Side-chain replacements in a minibinder against a helix-turn-helix transcriptional regulator

The target is a helix-turn-helix transcriptional regulator from Alphaproteobacteria.

Target sequence: MARRTSFDIGKDLRQWLTDRGMTQQELADAINNEKKDRKLVSQSWINRICNGHFKRTTPQVLEILGYANIPVYAERFEDPDGKLAIEKAIDDVWDGSAENARAIAKLLRSARALTPKPS

Starting minibinder sequence: SVEDFEEELLRAVRMLRRAGSRGAKYRALAALLRFVLRFMRELRRRGIIRPGDNSFIEELADLVISLEGKSEAEVERRVRAFVREILSRG

Folding the sequences together gives this model.
């Protein structure tokens, strides 16, 4: 299984920031606040990742990419669309009734409110 | 514990907000449904809901819609408050 190129990973991180209207510093601050560690990641390292200027997936690189949910390996997609995972989860939650199914569908449709819109 | 449910829901919501791919979005939805399964079991155990009561799921959908455009701090606050409020009905 091959790691994705640093260039492709960096492109994804740049797009991720653009889609959310976030600066690199805001991302560093968000990660550090969530982990309660003011020095866990830096804006300068986020910039290096965005430009593809990193060779190894060090702990800091993995922390940044993990926060943004950006994959490192193309071949770690046993369910690359995630569709199978959600189908299994629906089977676990659904009790077979139409009323329950409508509630589940309403919840899944509401998730669009949380998905960032392209600018 | 109450905190465990708070953290599980918050994690699912954050995964949705941070999804960088279609596959990440589907995995986030699966995490949200896993939370629903676990939380409904707890609500039934506590007697807060009866079998066939889906009102919690609809309330959760309303919460999710309300989080559009909110800051990370506000999202955390609202998610934790939601879990605590539902469990307080016991």
């Amino acid at each position: 299984m091959a790691r994705r190129t640093s260039f492709d990973i960096g492109k994804d991180l740049r797009q991720w920031l653009t889609d959310r209207g976030m600066t690199q510093q805001e991302l560093a601050d968000a990660i550090n606040n969530e982990k309660k560690d003011r020095k866990l990641v830096s804006q300068s390292w986020i910039n290096r990742i965005c430009n593809g200027h990193f060779k190894r997936t060090t702990p800091q690189v993995l922390e940044i990419l993990g926060y943004a949910n950006i994959p490192v390996y193309a071949e770690r997609f046993e369910d690359p669309d995630g569709k199978l995972a959600i189908e299994k989860a629906i089977d676990d939650v659904w009790d077979g009734s139409a009323e329950n199914a409508r509630a589940i569908a309403k919840l899944l449709r509401s998730a669009r409110a949380l998905t960032p819109k392209p600018s | 514990s109450v905190e465990d449910f708070e953290e599980e829901l918050l994690r699912a919501v954050r995964m949705l907000r941070r999804a960088g791919s279609r596959g990440a979005k589907y995995r986030a939805l699966a995490a949200l449904l896993r939370f629903v399964l676990r939380f409904m079991r707890e609500l039934r155990r506590r007697g807060i809901i009866r079998p066939g009561d889906n009102s919690f799921i609809e309330e959760l959908a309303d919460l999710v819609i309300s989080l559009e455009g909110k800051s990370e701090a506000e999202v955390e606050r609202r998610v934790r408050a939601f879990v605590r409020e539902i469990l307080s009905r016991g």

All structures and binding outcomes described here are computational predictions rather than measurements.

Trial 1 replaces L with P at position 67 of the starting design, which serves as the first template (the best design so far, on which each trial is built and against which it is judged). The replacement is predicted to impair binding severely. L67 lies in the binder's third helix and only grazes target L114, yet the proline variant has no reliable bound pose. Proline lacks a backbone NH, so a disturbed helix is a likelier cause than the loss of so light a contact.

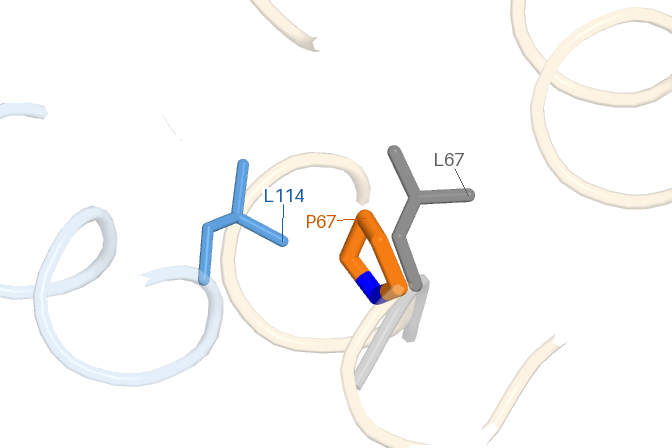
L to P at position 67 near target L114, with the variant overlaid on the earlier pose, the old side chain in gray, the new one in orange and target residues in blue. Here and below, any dashes link polar atoms that lie close in one sampled model; the text counts only contacts that most of the models share.

In trial 2, I to P at position 65 leaves predicted binding essentially unchanged. Proline rests against target S110 as isoleucine does, although binder V64 loses its packing on S110 and binder E68 its packing on target A113. The third helix thus tolerates proline here but not two residues later, a difference the contacts do not explain. The template is kept.

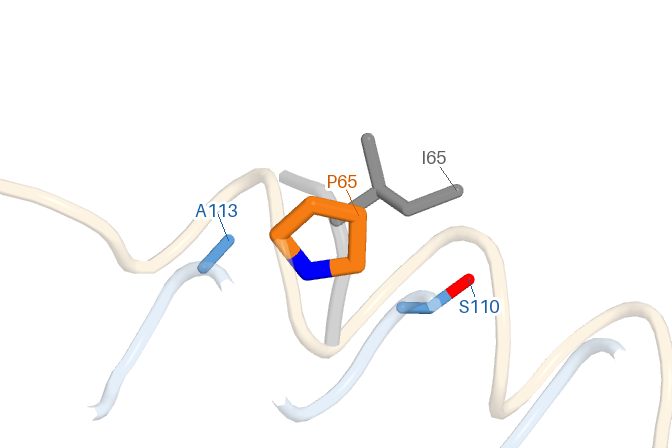
I to P at position 65, with target S110 and A113.

Trial 3, I to V at position 65, is predicted to improve binding. Valine retains the contact with target S110, and binder E58, two turns back along the helix, now packs against target K106. Valine keeps the branched shape of isoleucine with one carbon fewer, which may let the helix settle more closely on the target. The V65 design becomes the template.

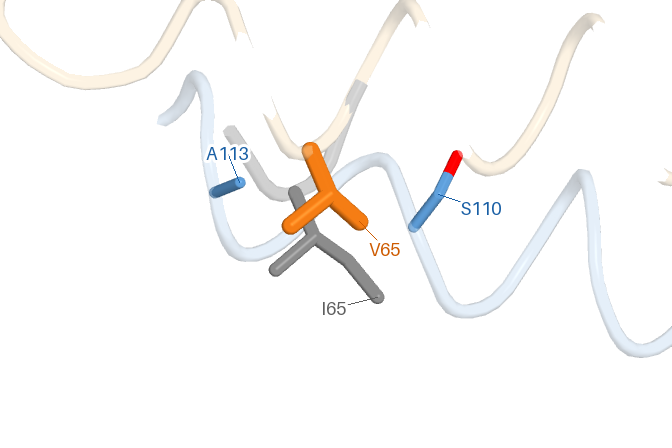
I to V at position 65, with target S110 and A113.

With G to R at position 23 in trial 4, predicted binding is about the same. G23, near the start of the binder's second helix, only brushes the target loop from P80 to G82. Arginine reaches target E75, F77, P80 and D81 and forms a salt bridge with E75. A positive charge suits this acidic stretch, but the cost of immobilizing and desolvating a long side chain may offset the gain. The template retains glycine.

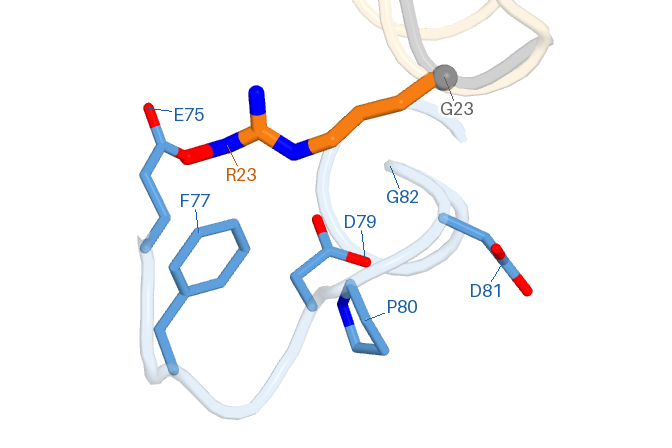
G to R at position 23, with target E75, F77 and D79 to G82.

Trial 5 changes L to Q at position 37, and predicted binding is again unchanged. In the second helix, L37 lies against target D92, whereas glutamine makes only glancing contact with D92 and V93. Binder E58 also draws away from target A103 and K106. Leucine against an acidic side chain is probably a weak contact that costs little to give up. The replacement is not carried forward.

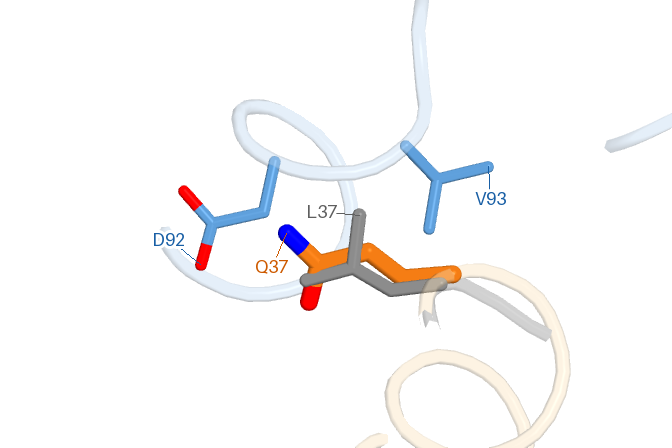
L to Q at position 37, with target D92 and V93.

In trial 6, A to L at position 61 is predicted to impair binding greatly. A61 sits in the third helix, directly against target K106 and L107, and with leucine no dependable pose is found. The two helices apparently approach closely enough to admit a methyl group but not a large branched side chain. Alanine stays.

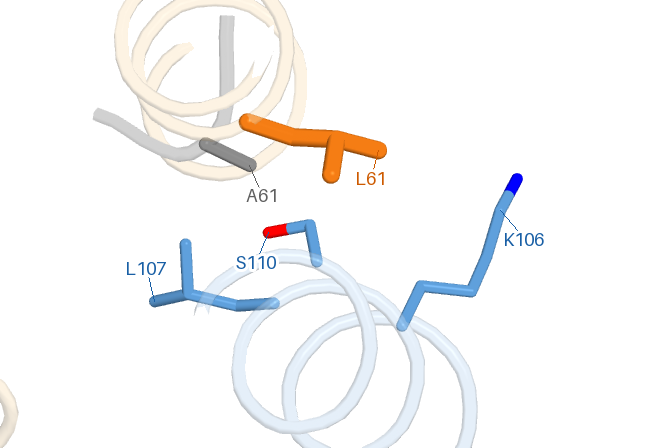
A to L at position 61, with target K106, L107 and S110.

Trial 7 combines G to R at position 23, L to M at position 29 and M to R at position 40, all in the second helix. Predicted binding is improved. R23 now hydrogen bonds to the backbone of target D79 and lies against P80 and D81. M29 preserves the packing of leucine on target I86 and L108. R40 touches target V93 and hydrogen bonds to its backbone, where methionine has no consistent contact.

The interface also shifts elsewhere. Binder K25 gains hydrogen bonds to the backbone of target R112 and L114, and binder R17 pairs its backbone with that of target K117, while leaving target R20 and L114. Binder R18 loses its hydrogen bond with target W16. The arginines plausibly secure the helix at both ends, but no single replacement can be credited, and R23 alone makes no difference in trial 4. All three enter the template.

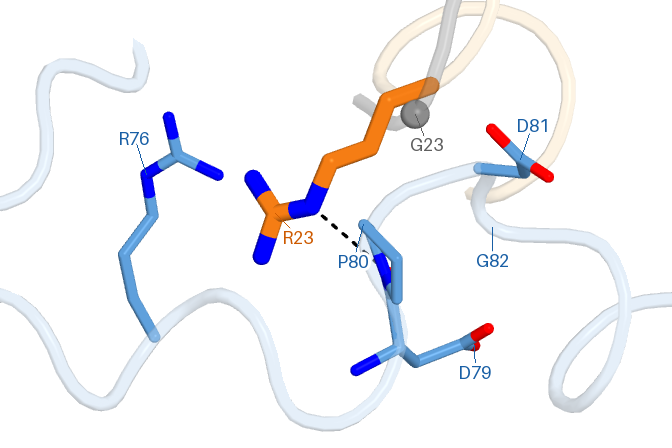
G to R at position 23, with target R76 and D79 to G82.

Trial 8 introduces A to Y at position 30, N to G at position 54 and E to R at position 72, and predicted binding is sharply reduced. Tyrosine extends the second-helix contact from target A85 to A89, but brings a large ring into a site occupied by a methyl group. In the third helix, glycine gives up the hydrogen bond from N54 to target N100 and scarcely reaches A103. In the fourth, the charge reversal removes the salt bridge from E72 to target K117, and R72 finds no lasting partner. Any of these could contribute, and none is kept.

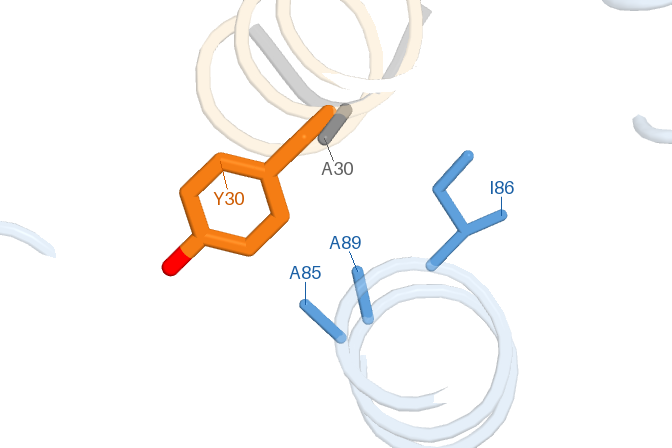
A to Y at position 30, with target A85, I86 and A89 and the old binder overlaid on the new pose.

Predicted binding is unchanged in trial 9, which replaces Y with F at position 26. In the second helix, Y26 lies against target G82, K83 and I86 and hydrogen bonds to R112. Phenylalanine keeps only the G82 contact, and binder K25 loses its bond to the R112 backbone. The hydroxyl therefore seems dispensable, perhaps because water competes for such bonds. The template keeps tyrosine.

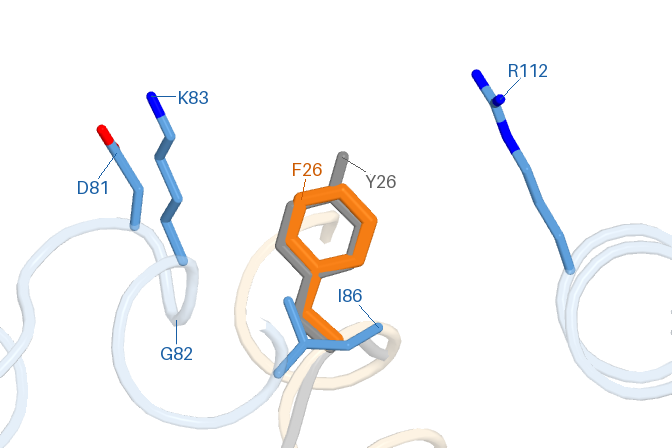
Y to F at position 26, with target D81, G82, K83, I86 and R112.

Trial 10 makes three replacements, R to E at position 22, L to N at position 37 and E to R at position 68, with no appreciable change in predicted binding. Either residue at position 22 only skims target D81. N37, like glutamine earlier, loosens the contact with target D92 and V93. In the loop after the third helix, E68 hydrogen bonds to target T115, while R68 bonds to the backbone of A113 and stays against L114. These positions appear permissive, although opposing effects could cancel. The template stands.

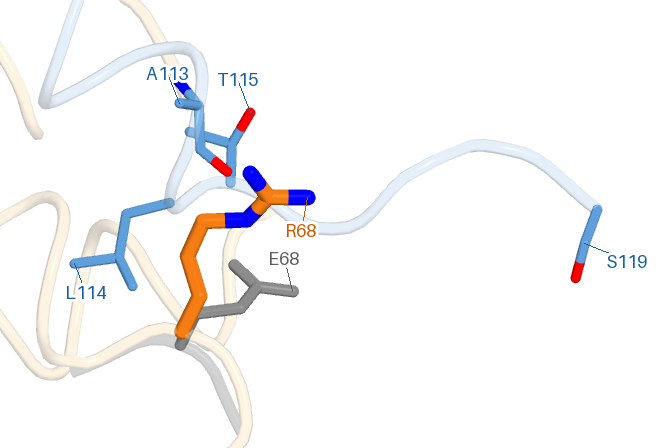
E to R at position 68, with target A113, L114, T115 and S119.

In trial 11, L to F at position 33, A to L at position 61 and E to I at position 72 together are predicted to impair binding drastically. No reliable pose is obtained. In the template, L33 of the second helix sits among target A89, I90 and L108, A61 meets K106 and L107, and E72 pairs with K117. Leucine at position 61 is enough to cause such a loss in trial 6, so this result says little about the other two replacements. All are discarded.

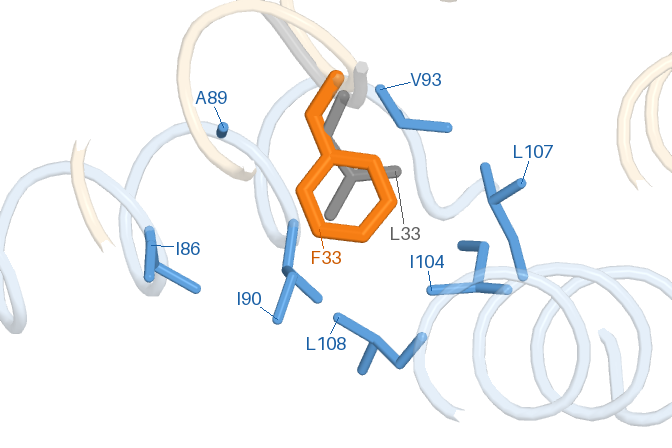
L to F at position 33, with target I86, A89, I90, V93, I104, L107 and L108.

Trial 12 tests L to M at position 33, and predicted binding is reduced. Methionine keeps target A89 and L108 and reaches V93 and I104, but loses I90. The hydrogen bonds from binder R17 and K25 to the target backbone also disappear. Both side chains are hydrophobic, so shape is the likely issue, with compact, branched leucine fitting this pocket better than a longer, flexible chain. Leucine is retained.

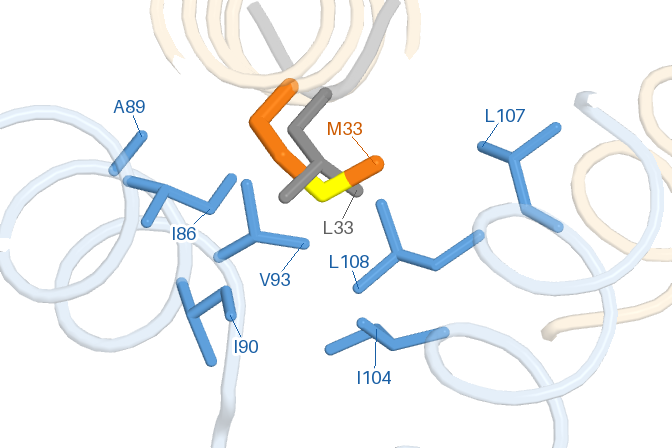
L to M at position 33, with target I86, A89, I90, V93, I104, L107 and L108.

In trial 13, R to N at position 18 is predicted to improve binding. At the end of the first helix, R18 forms a salt bridge with target E34, lies against Y67 and makes a backbone hydrogen bond with R20. Asparagine abandons these and only brushes target P116. Binder L16 and K25 now pack against target T115 and binder R17 against L114, while the R17 and K25 hydrogen bonds are lost. Nearly the same rearrangement accompanies the differing outcomes of trials 8 and 10, so the contacts do not readily explain the gain. N18 joins the template.

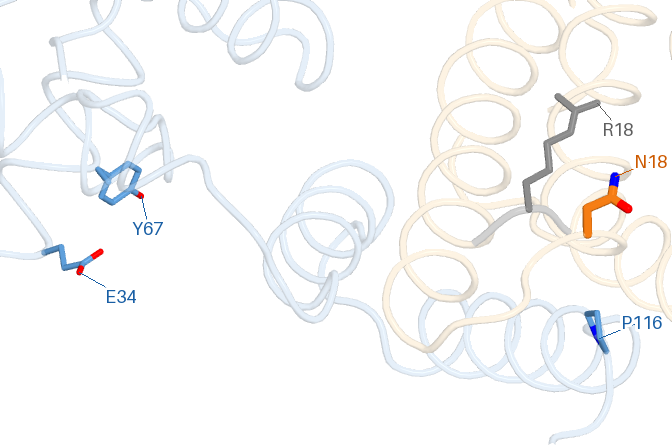
R to N at position 18, with target E34, Y67 and P116.

Trial 14, L to F at position 32, is predicted to impair binding. Both residues meet target L107 from the second helix. With phenylalanine, however, binder Y26 leaves target I86, binder M29 leaves R112, and binder A61 loses its backbone hydrogen bond with S110. New packing of binder V65 on target S110 and binder E68 on A113 does not compensate. The ring probably nudges the helices out of position, and the template keeps L32.

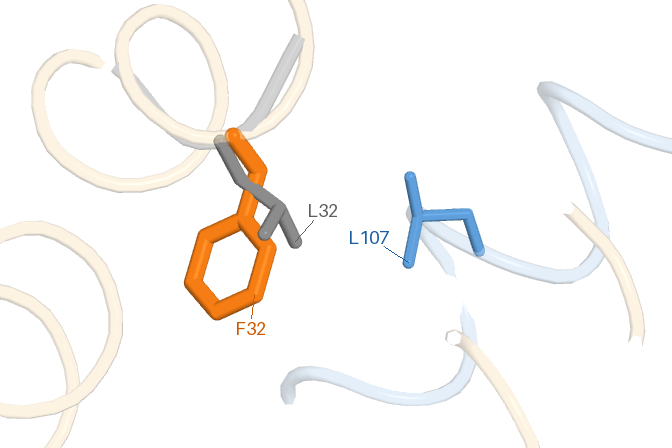
L to F at position 32, with target L107 and the old binder overlaid on the new pose.

Predicted binding is greatly reduced in trial 15, which makes L to F at position 33 on its own. Phenylalanine keeps target A89, I90 and L108 and adds V93, I104 and L107. Binder R40 and N54 gain hydrogen bonds to target D92 and D95, respectively, but binder R23 loses its hold on the target loop from D79 to D81. The ring may overfill the pocket and tilt the second helix. As with methionine, touching more residues does not mean a better fit, and leucine remains.

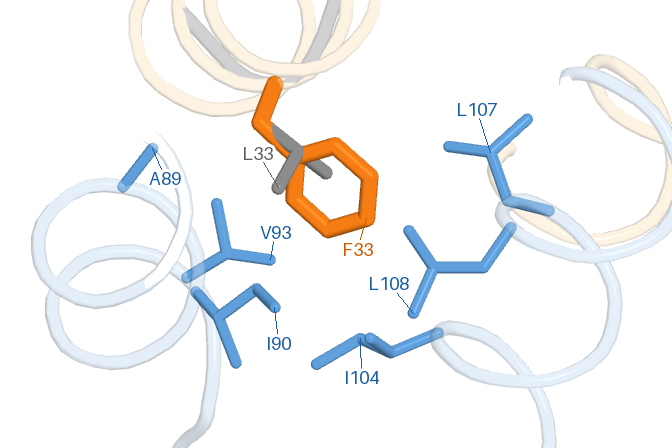
L to F at position 33, with target A89, I90, V93, I104, L107 and L108 and the old binder overlaid on the new pose.

Trial 16 combines R to N at position 23, M to R at position 29 and L to V at position 32, and predicted binding is reduced. N23 hydrogen bonds to the backbone of target G82 in place of D79 and no longer packs on P80 or D81. R29 keeps target L108 but loses A111 and R112, bringing a positive charge to a largely nonpolar site beside a target arginine. V32 still meets target L107, with a shorter side chain. The individual effects cannot be separated, and none of the replacements is adopted.

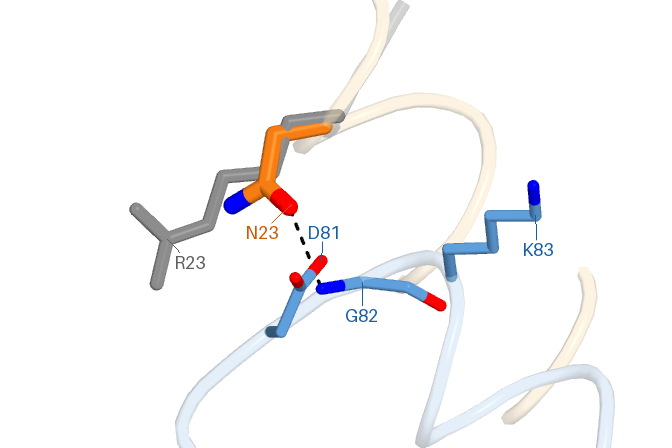
R to N at position 23, with target D81, G82 and K83 and the old binder overlaid on the new pose.

The best design overall is that of trial 13, which carries N18, R23, M29, R40 and V65. Its interface is modelled with confidence, and its predicted binding is greatly improved over the starting design.

Final minibinder sequence: SVEDFEEELLRAVRMLRNAGSRRAKYRAMAALLRFVLRFRRELRRRGIIRPGDNSFIEELADLVVSLEGKSEAEVERRVRAFVREILSRG

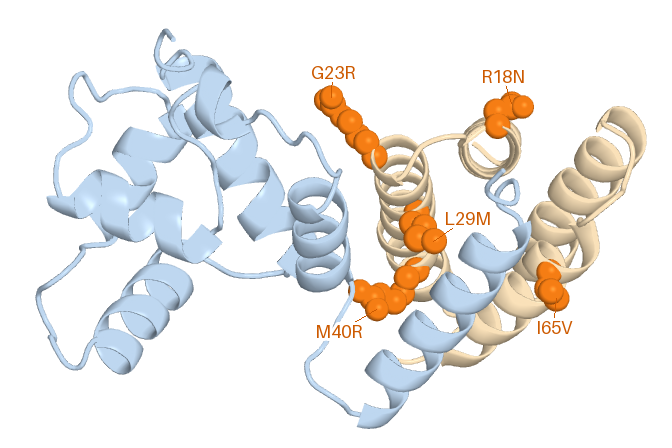
The final complex, with the target in pale blue, the binder in pale orange and the side chains that differ from the start as orange spheres.

For this target, the predictions favor a closely fitted nonpolar face on the binder's second and third helices, laid against target A85 to V93 and A103 to L114. They favor leucine at binder position 33, against target A89, I90 and L108, and leucine at position 32 and alanine at position 61, both against target L107. Position 29 accommodates leucine or methionine against target L108, and valine is preferred at position 65. Binder L16, I57, L60 and V64 extend this face but are not varied.

Around this core, the favored design has arginines at binder positions 23 and 40 bonding to the target backbone, N54 bonding to target N100, and D62 pairing with target K106, though no benefit is shown for any one of them alone. Asparagine is preferred to arginine at position 18, while positions 26 and 37, and possibly 22 and 68, allow some latitude. The predictions argue against aromatic rings at positions 32 and 33, methionine at 33, added bulk at 61 and proline at 67, and they favor a good fit in the core over additional contacts.